# Antibody Fv designs against an Hpt domain-containing protein: replacements at the heavy- and light-chain loops

## Starting design and binding site

The target was an Hpt domain-containing protein from Phyllobacteriaceae. Hpt domains typically relay phosphoryl groups in bacterial signaling. The binder was an antibody Fv, with a heavy chain (HC) and a light chain (LC), each numbered sequentially from its own first residue.

Target sequence: MTQMNDSRTDLIDGRHLDRQTMGDPRLAAELLGMFVVQLDAALRELADAGPQRRIAIAHALKGTARSLGIPAVADCAVALESPLADRTIVDRLSRITALLREEVGRRESHPG

Starting binder sequence: VH: QVQLQQSGPELVRPGVSVKISCKGSGYTLTRAQTHWVKQSHAESLEWIGVILARNGKTNYNQKFKDKATMTVDISSSTAYLELARLTSEDSAIYYCARALLPDSFFAYWGQGTLVTVSS VL: DIVMTQTPKFLLVSAGDKVTITCKASQSVGIEITWYQQKPGQSPKLLIYYADSRHAGVPDRFTGSGYGTDFTFTISTVQAEDLAVYFCQQNYDPPLTFGGGTKVEIK

Backbone model:
Amino acid sequence: MTQMNDSRTDLIDGRHLDRQTMGDPRLAAELLGMFVVQLDAALRELADAGPQRRIAIAHALKGTARSLGIPAVADCAVALESPLADRTIVDRLSRITALLREEVGRRESHPG
Amino acid sequence: QVQLQQSGPELVRPGVSVKISCKGSGYTLTRAQTHWVKQSHAESLEWIGVILARNGKTNYNQKFKDKATMTVDISSSTAYLELARLTSEDSAIYYCARALLPDSFFAYWGQGTLVTVSS
Amino acid sequence: DIVMTQTPKFLLVSAGDKVTITCKASQSVGIEITWYQQKPGQSPKLLIYYADSRHAGVPDRFTGSGYGTDFTFTISTVQAEDLAVYFCQQNYDPPLTFGGGTKVEIK
Repeated sequence: MTQMNDSRTDLIDGRHLDRQTMGDPRLAAELLGMFVVQLDAALRELADAGPQRRIAIAHALKGTARSLGIPAVADCAVALESPLADRTIVDRLSRITALLREEVGRRESHPG
Repeated sequence: QVQLQQSGPELVRPGVSVKISCKGSGYTLTRAQTHWVKQSHAESLEWIGVILARNGKTNYNQKFKDKATMTVDISSSTAYLELARLTSEDSAIYYCARALLPDSFFAYWGQGTLVTVSS
Repeated sequence: DIVMTQTPKFLLVSAGDKVTITCKASQSVGIEITWYQQKPGQSPKLLIYYADSRHAGVPDRFTGSGYGTDFTFTISTVQAEDLAVYFCQQNYDPPLTFGGGTKVEIK
């Protein structure tokens, strides 16, 4: 029976991340932590970014999110590349970042 | 700047083993996956396997499981491919290629090592 | 193993022509397709990852697209320096597998 935290674990494609890290849970936590730091920096810069800089930030986030198996961030990054991008996408990215930070905290508390 | 330097060409007789090195620089080795690729001719690339430097874990293409052994020496930033009991079918160019996690694609390639097995 | 069928095997084109290369996977690989260029005497060079993402420094005349089993790589206006063999590769499920390559020559 799944617990109340299933929505957080659904943010990350566990099969993909496990394959990329070859089953190393400490490496997985390290990479996710690095990505949370990247996301925090991106969110600060996106507050004032013009379209060219927004697209560059989005491209970088999309690549890393796909490499780590985090489709919600990749989808936000795709939306940020659109000329129709607005602040609701940045707000959603901020919420996802908070959830990822919680997941990193759980993984660091329970290393493999 | 990431650069991969492979050991030089090998001309060997059938039945012996050869060990190819792949030394990297300019990156964090603990996040490196080293992949090995065989090129038998211009239009034939085959994936041999991957080794994760952090813990030495490997995943081999089943085709090469009894032929190839991958190792890594973290202190020297060097990955190795050993090819056992060589035959003429093993004559090829062997490449190392690396992904630096979180990026999972092969952005960095060595120059290749030609192995020639004399018949 | 996932089989990557790459077509055509050979193209002879003029400078300025559009080049189109296709890869078909024997089962879905999502977007996990990578495209490489290998010039004569050189190592493979990464051009496109995740089907459509251009690697840093790769000119914008190189593009990729596709999802699932059918993938396309395009050089919009081929130049003399684009003479190479081009390979697709799936990164979805080990063993990682390559297409058979497409040799592009410029007349």

All structures and outcomes below were computed, not measured, and any of them could be wrong.

The starting design sat across helices and a short loop of the target. On the heavy-chain side, HC V50 and L52 lay against target M22, with L52 also reaching L27. Around them, HC R54 formed salt bridges with target D24 and E30, HC N55 hydrogen-bonded to D24, and HC Q33 hydrogen-bonded to the backbone of Q20. HC R31 rested on target M34. In the CDR-H3 loop, HC L101 and P102 covered a nonpolar patch that included target L31 and L68.

The light chain faced a more basic surface. LC E32 paired with target R19 and LC D52 with target R66, while LC I31 and Y50 lay against R66. LC Y92 and P94 contacted R19.

Each design below was compared with the best one so far, called the parent.

## LC D52->G

LC D52, in CDR-L2, formed a salt bridge with target R66. The replacement D52->G removed the whole side chain, and with it the negative charge.

The modelled interaction got weaker, and the parent was kept. G52 made no lasting contact with the target. Loss of the charge pairing with R66 probably explains the result.

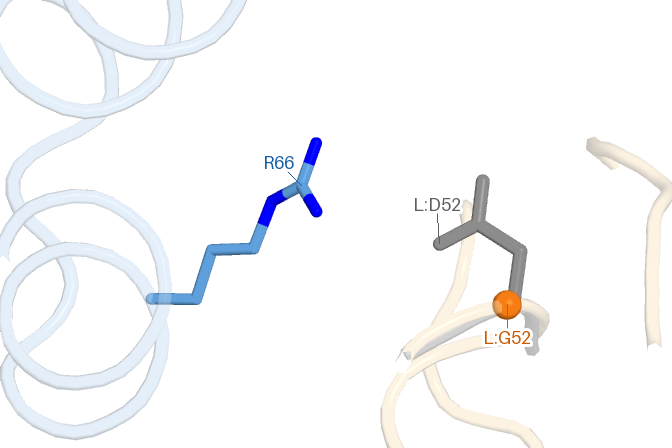
Close-up of LC D52->G, with the old side chain in gray, the new one in orange and target R66 in blue. Dashes in these pictures mark polar contacts in a single prediction; some don't hold up in repeat predictions, and the text doesn't count them.

## LC Y92->F

LC Y92, in CDR-L3, met target R19 through a hydrogen bond from its own backbone. The replacement Y92->F kept the aromatic ring and removed only the hydroxyl.

The modelled interaction was essentially unchanged, so the parent stayed in place. F92 made the same backbone hydrogen bond to R19. The hydroxyl had no contact of its own to lose, which fits the result.

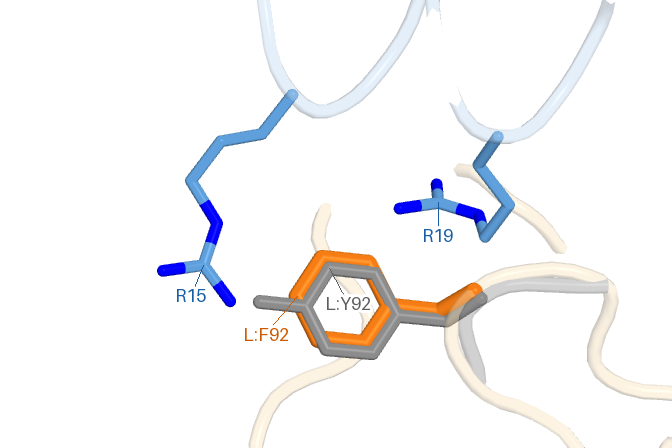
Close-up of LC Y92->F near target R15 and R19.

## LC S53->E

LC S53, next to D52 in CDR-L2, lay only loosely against target H59, K62 and R66. The replacement S53->E put a longer, negatively charged side chain beside this basic patch.

No clear change in the modelled interaction followed, and the design was not carried forward. E53 did form a salt bridge with R66 and lay against K62. One possible reading is that the added charge was largely redundant, since D52 already paired with R66 in the parent.

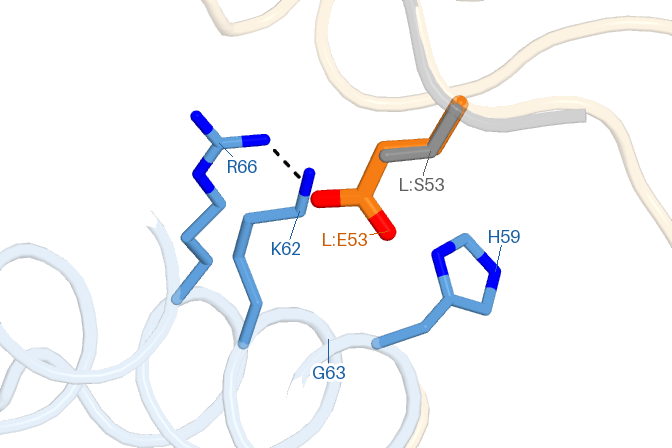
Close-up of LC S53->E with target H59, K62, G63 and R66.

## LC Y49->F

LC Y49, a framework residue bordering CDR-L2, had only slight contact with target H59. The replacement Y49->F again took away a hydroxyl and left the ring.

The modelled interaction held at about the same strength, and the parent was retained. F49 had an equally slight contact, now with target G63. A residue at the margin of the interface would be expected to have little influence.

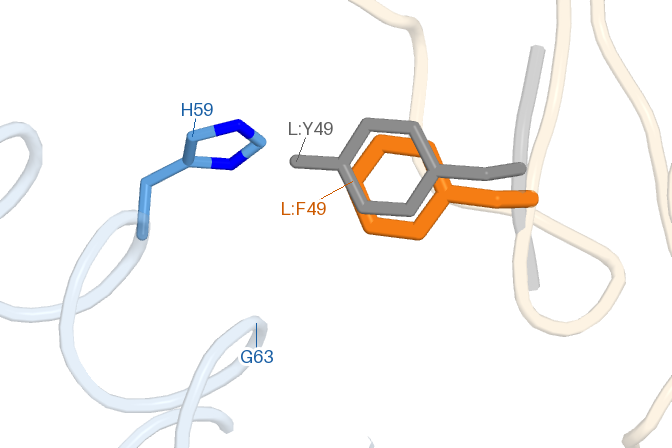
Close-up of LC Y49->F with target H59 and G63.

## HC D103->N / F105->Y

Both positions were in CDR-H3. HC D103 lay loosely near target T64 and S67, and HC F105 near S67. D103->N exchanged an acid for a neutral side chain of similar size, while F105->Y added a hydroxyl to the ring.

The modelled interaction became much weaker, and the parent remained the reference. The binder settled in a different position on the target. N103 now lay against Q20 and Y105 had no lasting contact, while HC R31, Q33 and V50 lost their contacts with M34, Q20 and M22. The repositioning accounts for the lost contacts, but this pair could not show which replacement caused it.

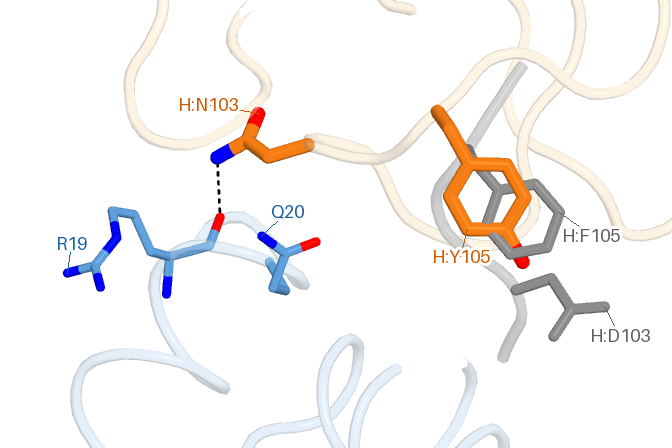
Close-up of HC D103->N / F105->Y, the old binder laid onto the new pose, with target R19 and Q20.

## HC P102->Y

HC P102, in CDR-H3, rested against target L31, T64 and L68, and its backbone hydrogen-bonded to S67. The replacement P102->Y substituted a much larger aromatic side chain for a compact nonpolar one.

This weakened the modelled interaction, and the parent was kept. Y102 retained T64, L68 and the backbone hydrogen bond but lost L31. On the light chain, Y50 lost its contact with S67 and D52 its salt bridge with R66. The larger side chain was probably harder to accommodate here without disturbing neighboring contacts.

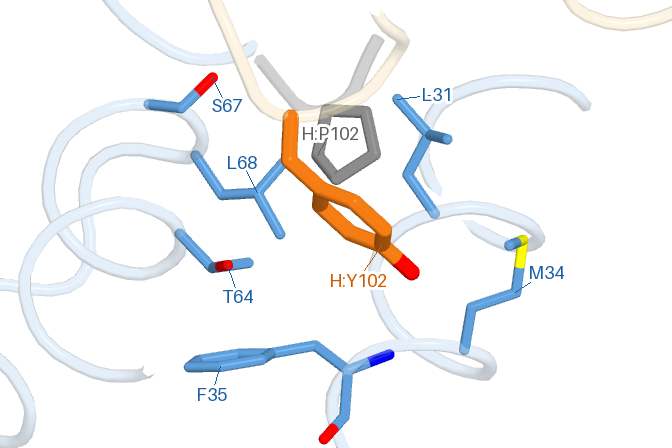
Close-up of HC P102->Y with target L31, M34, F35, T64, S67 and L68.

## HC R31->S / L52->P

HC R31, in CDR-H1, lay along target M34, and HC L52, in CDR-H2, covered M22 and L27. R31->S shortened a long basic side chain, and L52->P replaced a flexible nonpolar side chain with a rigid, smaller one.

The design fell well behind its parent, with a much weaker modelled interaction, and was dropped. S31 touched nothing lasting, and P52 kept M22 but lost L27. HC N55 also lost its hydrogen bond to D24, and HC L101 its contact with L31. Reduced nonpolar coverage is a likely contributor, although the two replacements were not separated.

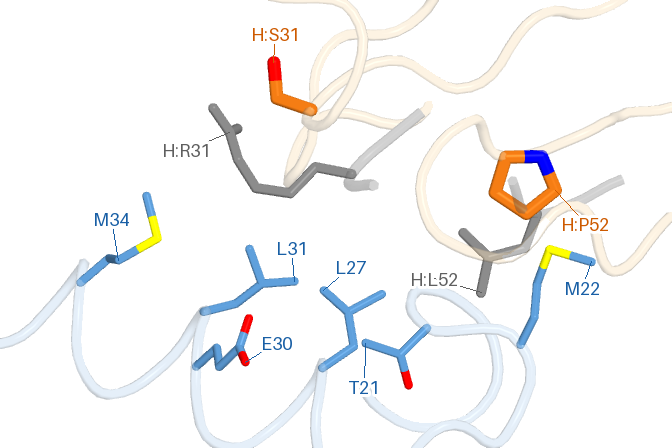
Close-up of HC R31->S / L52->P with target T21, M22, L27, E30, L31 and M34.

## LC Y50->E

LC Y50, in CDR-L2, lay across target R66 and S67. The replacement Y50->E exchanged its aromatic ring for an acidic side chain, close to a basic target residue.

The modelled interaction weakened, and the parent was carried on. E50 contacted G63 instead of R66 and S67, so the new charge gained no pairing with R66. Loss of the broad aromatic surface is the likeliest reason.

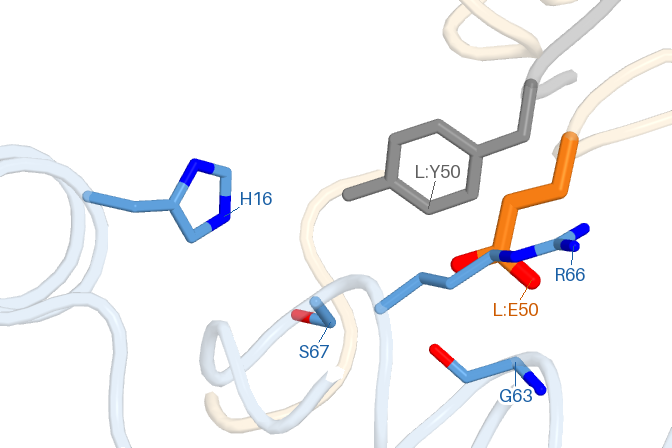
Close-up of LC Y50->E with target H16, G63, R66 and S67.

## HC L52->R / LC Y92->F

HC L52 covered target M22 and L27, and the backbone of LC Y92 hydrogen-bonded to R19. L52->R introduced a long positive side chain near target D24, and Y92->F removed a hydroxyl.

A much weaker modelled interaction resulted, and the parent was left as it was. This came despite new contacts: R52 formed a salt bridge with D24 and a hydrogen bond to the backbone of T21, while still touching M22 and L27. HC N55 lost its hydrogen bond to D24, and F92 kept its backbone bond to R19. Because Y92->F alone had made no clear difference in this parent, L52->R was the probable cause, perhaps because a charge suits this nonpolar contact poorly.

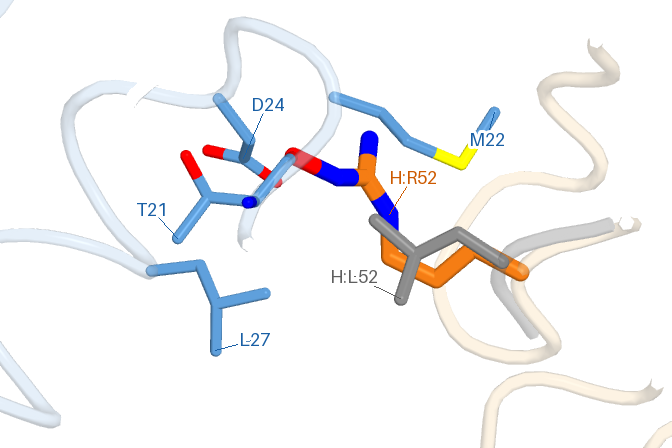
Close-up of HC L52->R with target T21, M22, D24 and L27.

## LC E32->Y / D52->E

LC E32, in CDR-L1, formed a salt bridge with target R19, and LC D52 formed one with R66. E32->Y exchanged an acid for an aromatic side chain, while D52->E kept the charge and lengthened its reach.

The modelled interaction got stronger, and this design became the new parent, carrying LC Y32 and E52 forward. Y32 lay against target H16 and hydrogen-bonded to the backbone of R66, while E52 kept the salt bridge with R66. In CDR-H3, HC D103 gained a hydrogen bond to S67. The new aromatic and polar contacts may have outweighed the lost pairing with R19, but the separate contributions remain unknown.

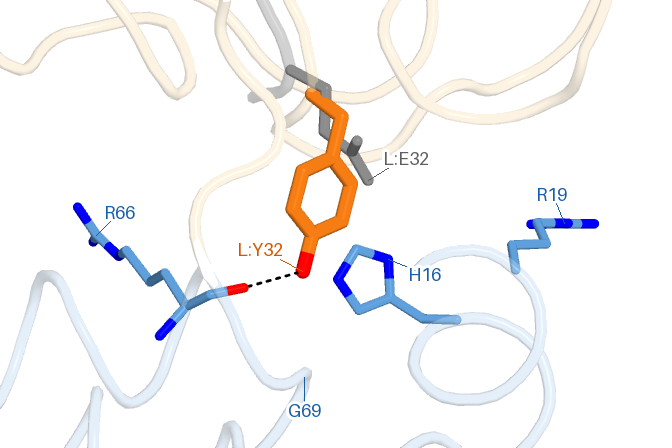
Close-up of LC E32->Y with target H16, R19, R66 and G69.

## HC P102->D / LC P94->V

In the new parent, HC P102 lay against target L31, S67 and L68, and its backbone hydrogen-bonded to Q20. LC P94, in CDR-L3, only grazed R19. P102->D brought a negative charge to the nonpolar patch, and P94->V exchanged one small nonpolar side chain for another.

The modelled interaction was much weaker, and the parent was unchanged. The model gave no reliable placement of the binder, so the new contacts could not be read. A charged side chain facing L31 and L68 is a plausible cause, but the pair leaves this unproven.

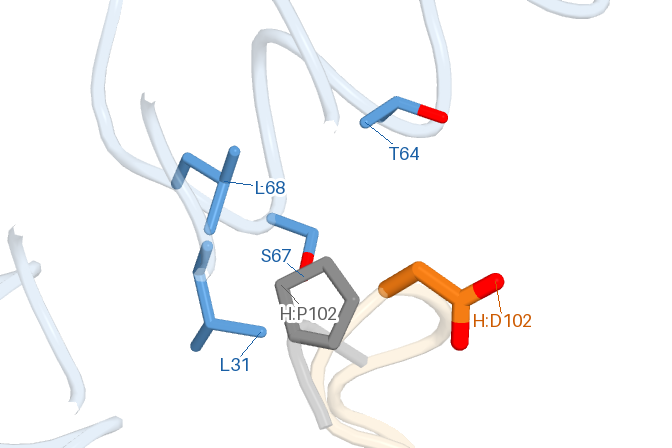
Close-up of HC P102->D with target L31, T64, S67 and L68.

## HC D103->N

HC D103 now hydrogen-bonded to target S67. The replacement D103->N was made alone, keeping the size and removing the charge.

The modelled interaction weakened greatly, and the parent was retained. N103 turned to target Q20, touching it and hydrogen-bonding through its backbone. HC Q33 lost its bond to the backbone of Q20, and HC V50 its contact with M22. The missing negative charge may matter, but the contacts do not show why so small a change cost so much.

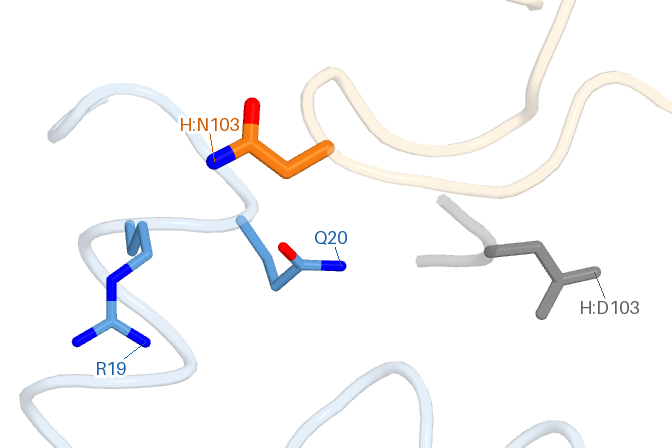
Close-up of HC D103->N, the old binder laid onto the new pose, with target R19 and Q20.

## HC V50->I / L52->Y

HC V50 and L52, neighbors in CDR-H2, both lay against target M22. V50->I added a little nonpolar bulk, and L52->Y substituted a large aromatic ring carrying a hydroxyl.

The modelled interaction dropped sharply, and neither replacement was kept. The binder moved, leaving I50 and Y52 without lasting contacts. HC Q33 lost its hydrogen bond to Q20, and HC R54 its salt bridge with D24. The added bulk may not have fitted against M22, though the pair does not show which residue was at fault.

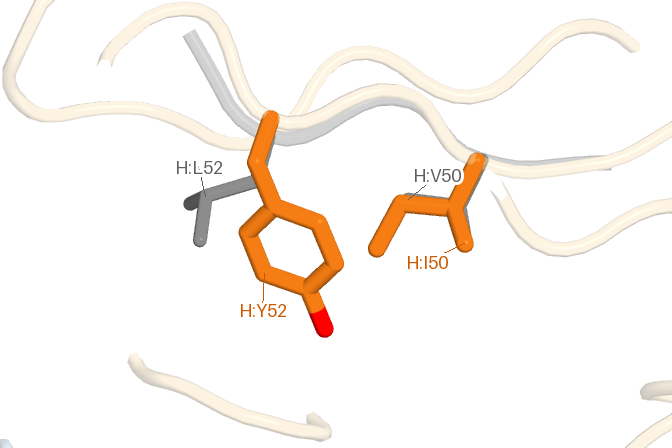
Close-up of HC V50->I / L52->Y, the old binder laid onto the new pose, with no target residue close enough to be drawn.

## LC Y92->R

LC Y92 touched target R19 and hydrogen-bonded to it through its backbone. The replacement Y92->R set a positive side chain near two target arginines, R15 and R19.

The modelled interaction stayed about level, and the parent was not replaced. R92 kept the backbone hydrogen bond despite the nearby like charges. That surviving bond, which does not depend on the side chain, may explain the tolerance.

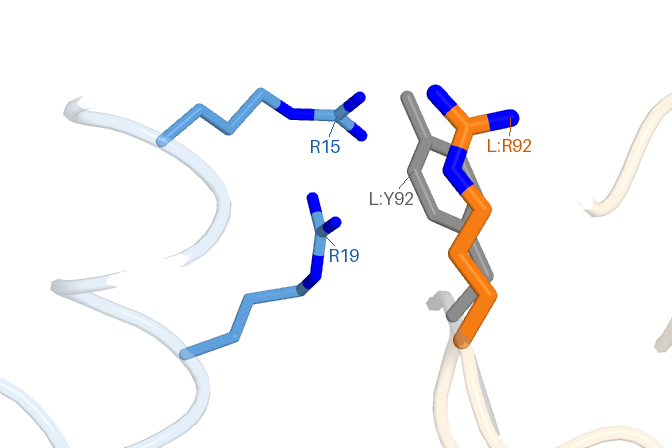
Close-up of LC Y92->R with target R15 and R19.

## HC R31->Y / Q33->F

HC R31 lay against target L31 and M34, and HC Q33 hydrogen-bonded to the backbone of Q20. R31->Y and Q33->F both brought aromatic rings into CDR-H1, and the second removed a polar group.

The modelled interaction became far weaker, so the parent stood. Y31 contacted L27, L31 and M34, and F33 contacted M22 and L27, yet the hydrogen bond to Q20 was gone, as was the salt bridge between HC R54 and D24. The extra nonpolar contact apparently did not compensate for the lost polar ones. The two effects were not separated.

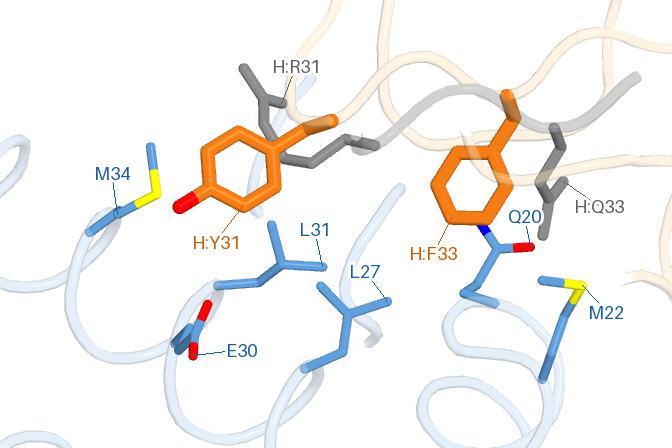
Close-up of HC R31->Y / Q33->F with target Q20, M22, L27, E30, L31 and M34.

## LC Y50->F

LC Y50 lay across target R66 and S67 and, in this parent, also hydrogen-bonded to S67. The replacement Y50->F left the ring and removed the hydroxyl.

The modelled interaction got weaker, and the parent was kept. F50 still covered R66 and S67 and added G63, but the hydrogen bond to S67 was lost. That loss is the simplest explanation, although contacts in CDR-H3 also rearranged.

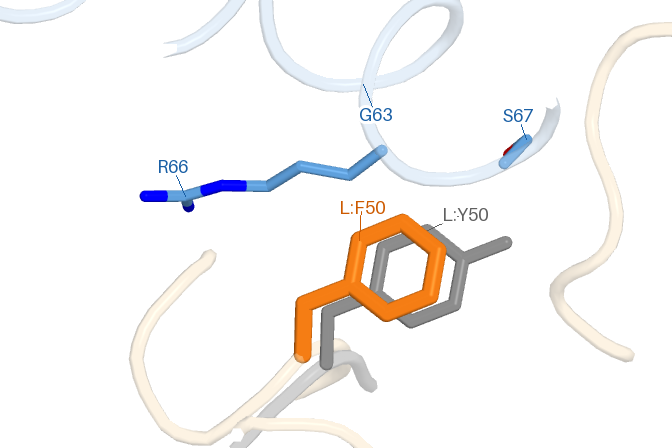
Close-up of LC Y50->F with target G63, R66 and S67.

## HC D103->N / LC H55->Y

HC D103 hydrogen-bonded to target S67, whereas LC H55, in CDR-L2, had no lasting target contact. D103->N removed a charge, and H55->Y exchanged one aromatic side chain for a larger one.

The modelled interaction was again much weaker than the parent's, and the design was set aside. N103 hydrogen-bonded to the backbones of R19 and Q20, the latter through its own backbone, while Y55 still touched nothing. HC Q33 and V50 lost their contacts with Q20 and M22. Since D103->N alone had done similar harm in this parent, it was probably responsible here too.

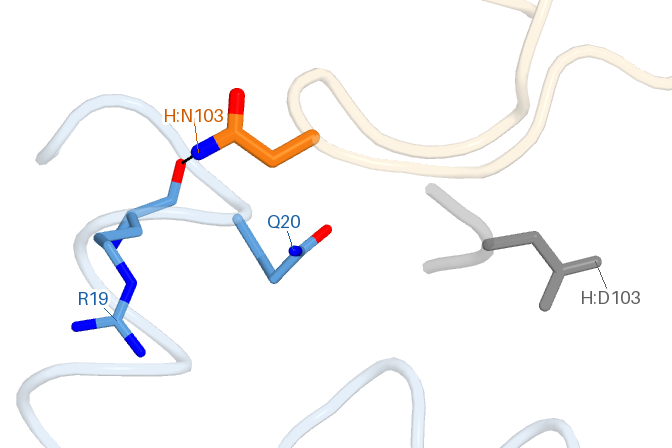
Close-up of HC D103->N, the old binder laid onto the new pose, with target R19 and Q20.

## HC Q33->K

HC Q33, in CDR-H1, hydrogen-bonded to the backbone of target Q20. The replacement Q33->K kept a polar end on a longer side chain and added a positive charge.

The modelled interaction got stronger, and HC K33 was carried into a new parent. K33 hydrogen-bonded to both the backbone and the side chain of Q20 and lay against M22. HC K57 and S104 gained hydrogen bonds to G23 and Q20, while HC R31 lost its contact with L31. The longer polar side chain probably served Q20 and M22 together.

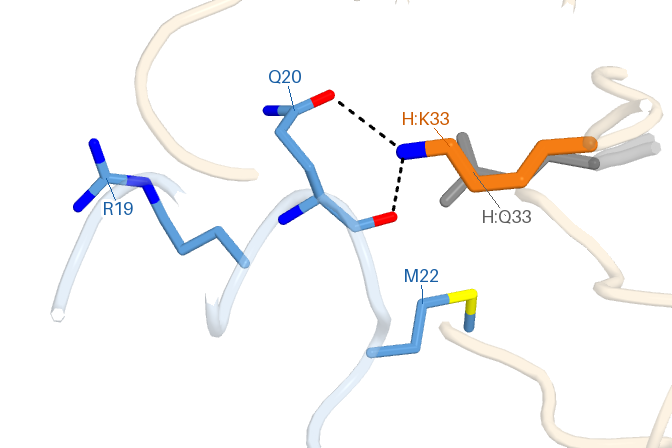
Close-up of HC Q33->K with target R19, Q20 and M22.

## Final design

The best design overall carried three replacements: HC Q33->K, LC E32->Y and LC D52->E. Its modelled interaction was much stronger than that of the starting design.

Final binder sequence: VH: QVQLQQSGPELVRPGVSVKISCKGSGYTLTRAKTHWVKQSHAESLEWIGVILARNGKTNYNQKFKDKATMTVDISSSTAYLELARLTSEDSAIYYCARALLPDSFFAYWGQGTLVTVSS VL: DIVMTQTPKFLLVSAGDKVTITCKASQSVGIYITWYQQKPGQSPKLLIYYAESRHAGVPDRFTGSGYGTDFTFTISTVQAEDLAVYFCQQNYDPPLTFGGGTKVEIK

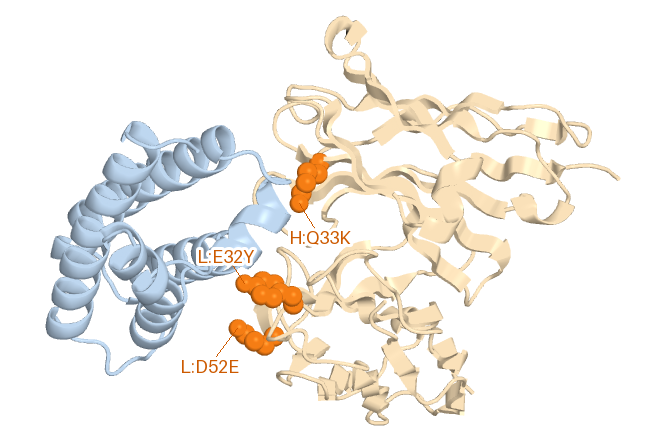
The whole final complex, with the target in pale blue, the binder in pale orange and the side chains that differ from the start as orange spheres.

## What this target wants from a binder

The predictions favored a nonpolar heavy-chain center framed by polar contacts. HC V50 and L52 suited target M22 and L27; every design that changed L52 lost heavily, though always alongside another replacement. HC K33 served Q20 and M22 together, whereas phenylalanine there, tested with R31->Y, did not help. HC R54 and N55 met the acidic residues E30 and D24, but were never varied.

In CDR-H3, the predictions favored compact, nonpolar P102 against L31 and L68 over bulky tyrosine and, less certainly, charged aspartate. HC D103 was best left acidic, since asparagine failed alone and in both pairs.

On the light chain, target R66 favored an acid at position 52, and glycine there was unfavorable. LC Y50 needed both its ring and its hydroxyl. Tyrosine at LC 32 looked promising beside H16, but was tested only with D52->E. LC Y92 tolerated change while its backbone bond to R19 survived, and a second acid at LC 53 brought no clear gain.

The main things to avoid were charge or excess bulk in the nonpolar contacts, and the assumption that a new salt bridge must improve predicted binding.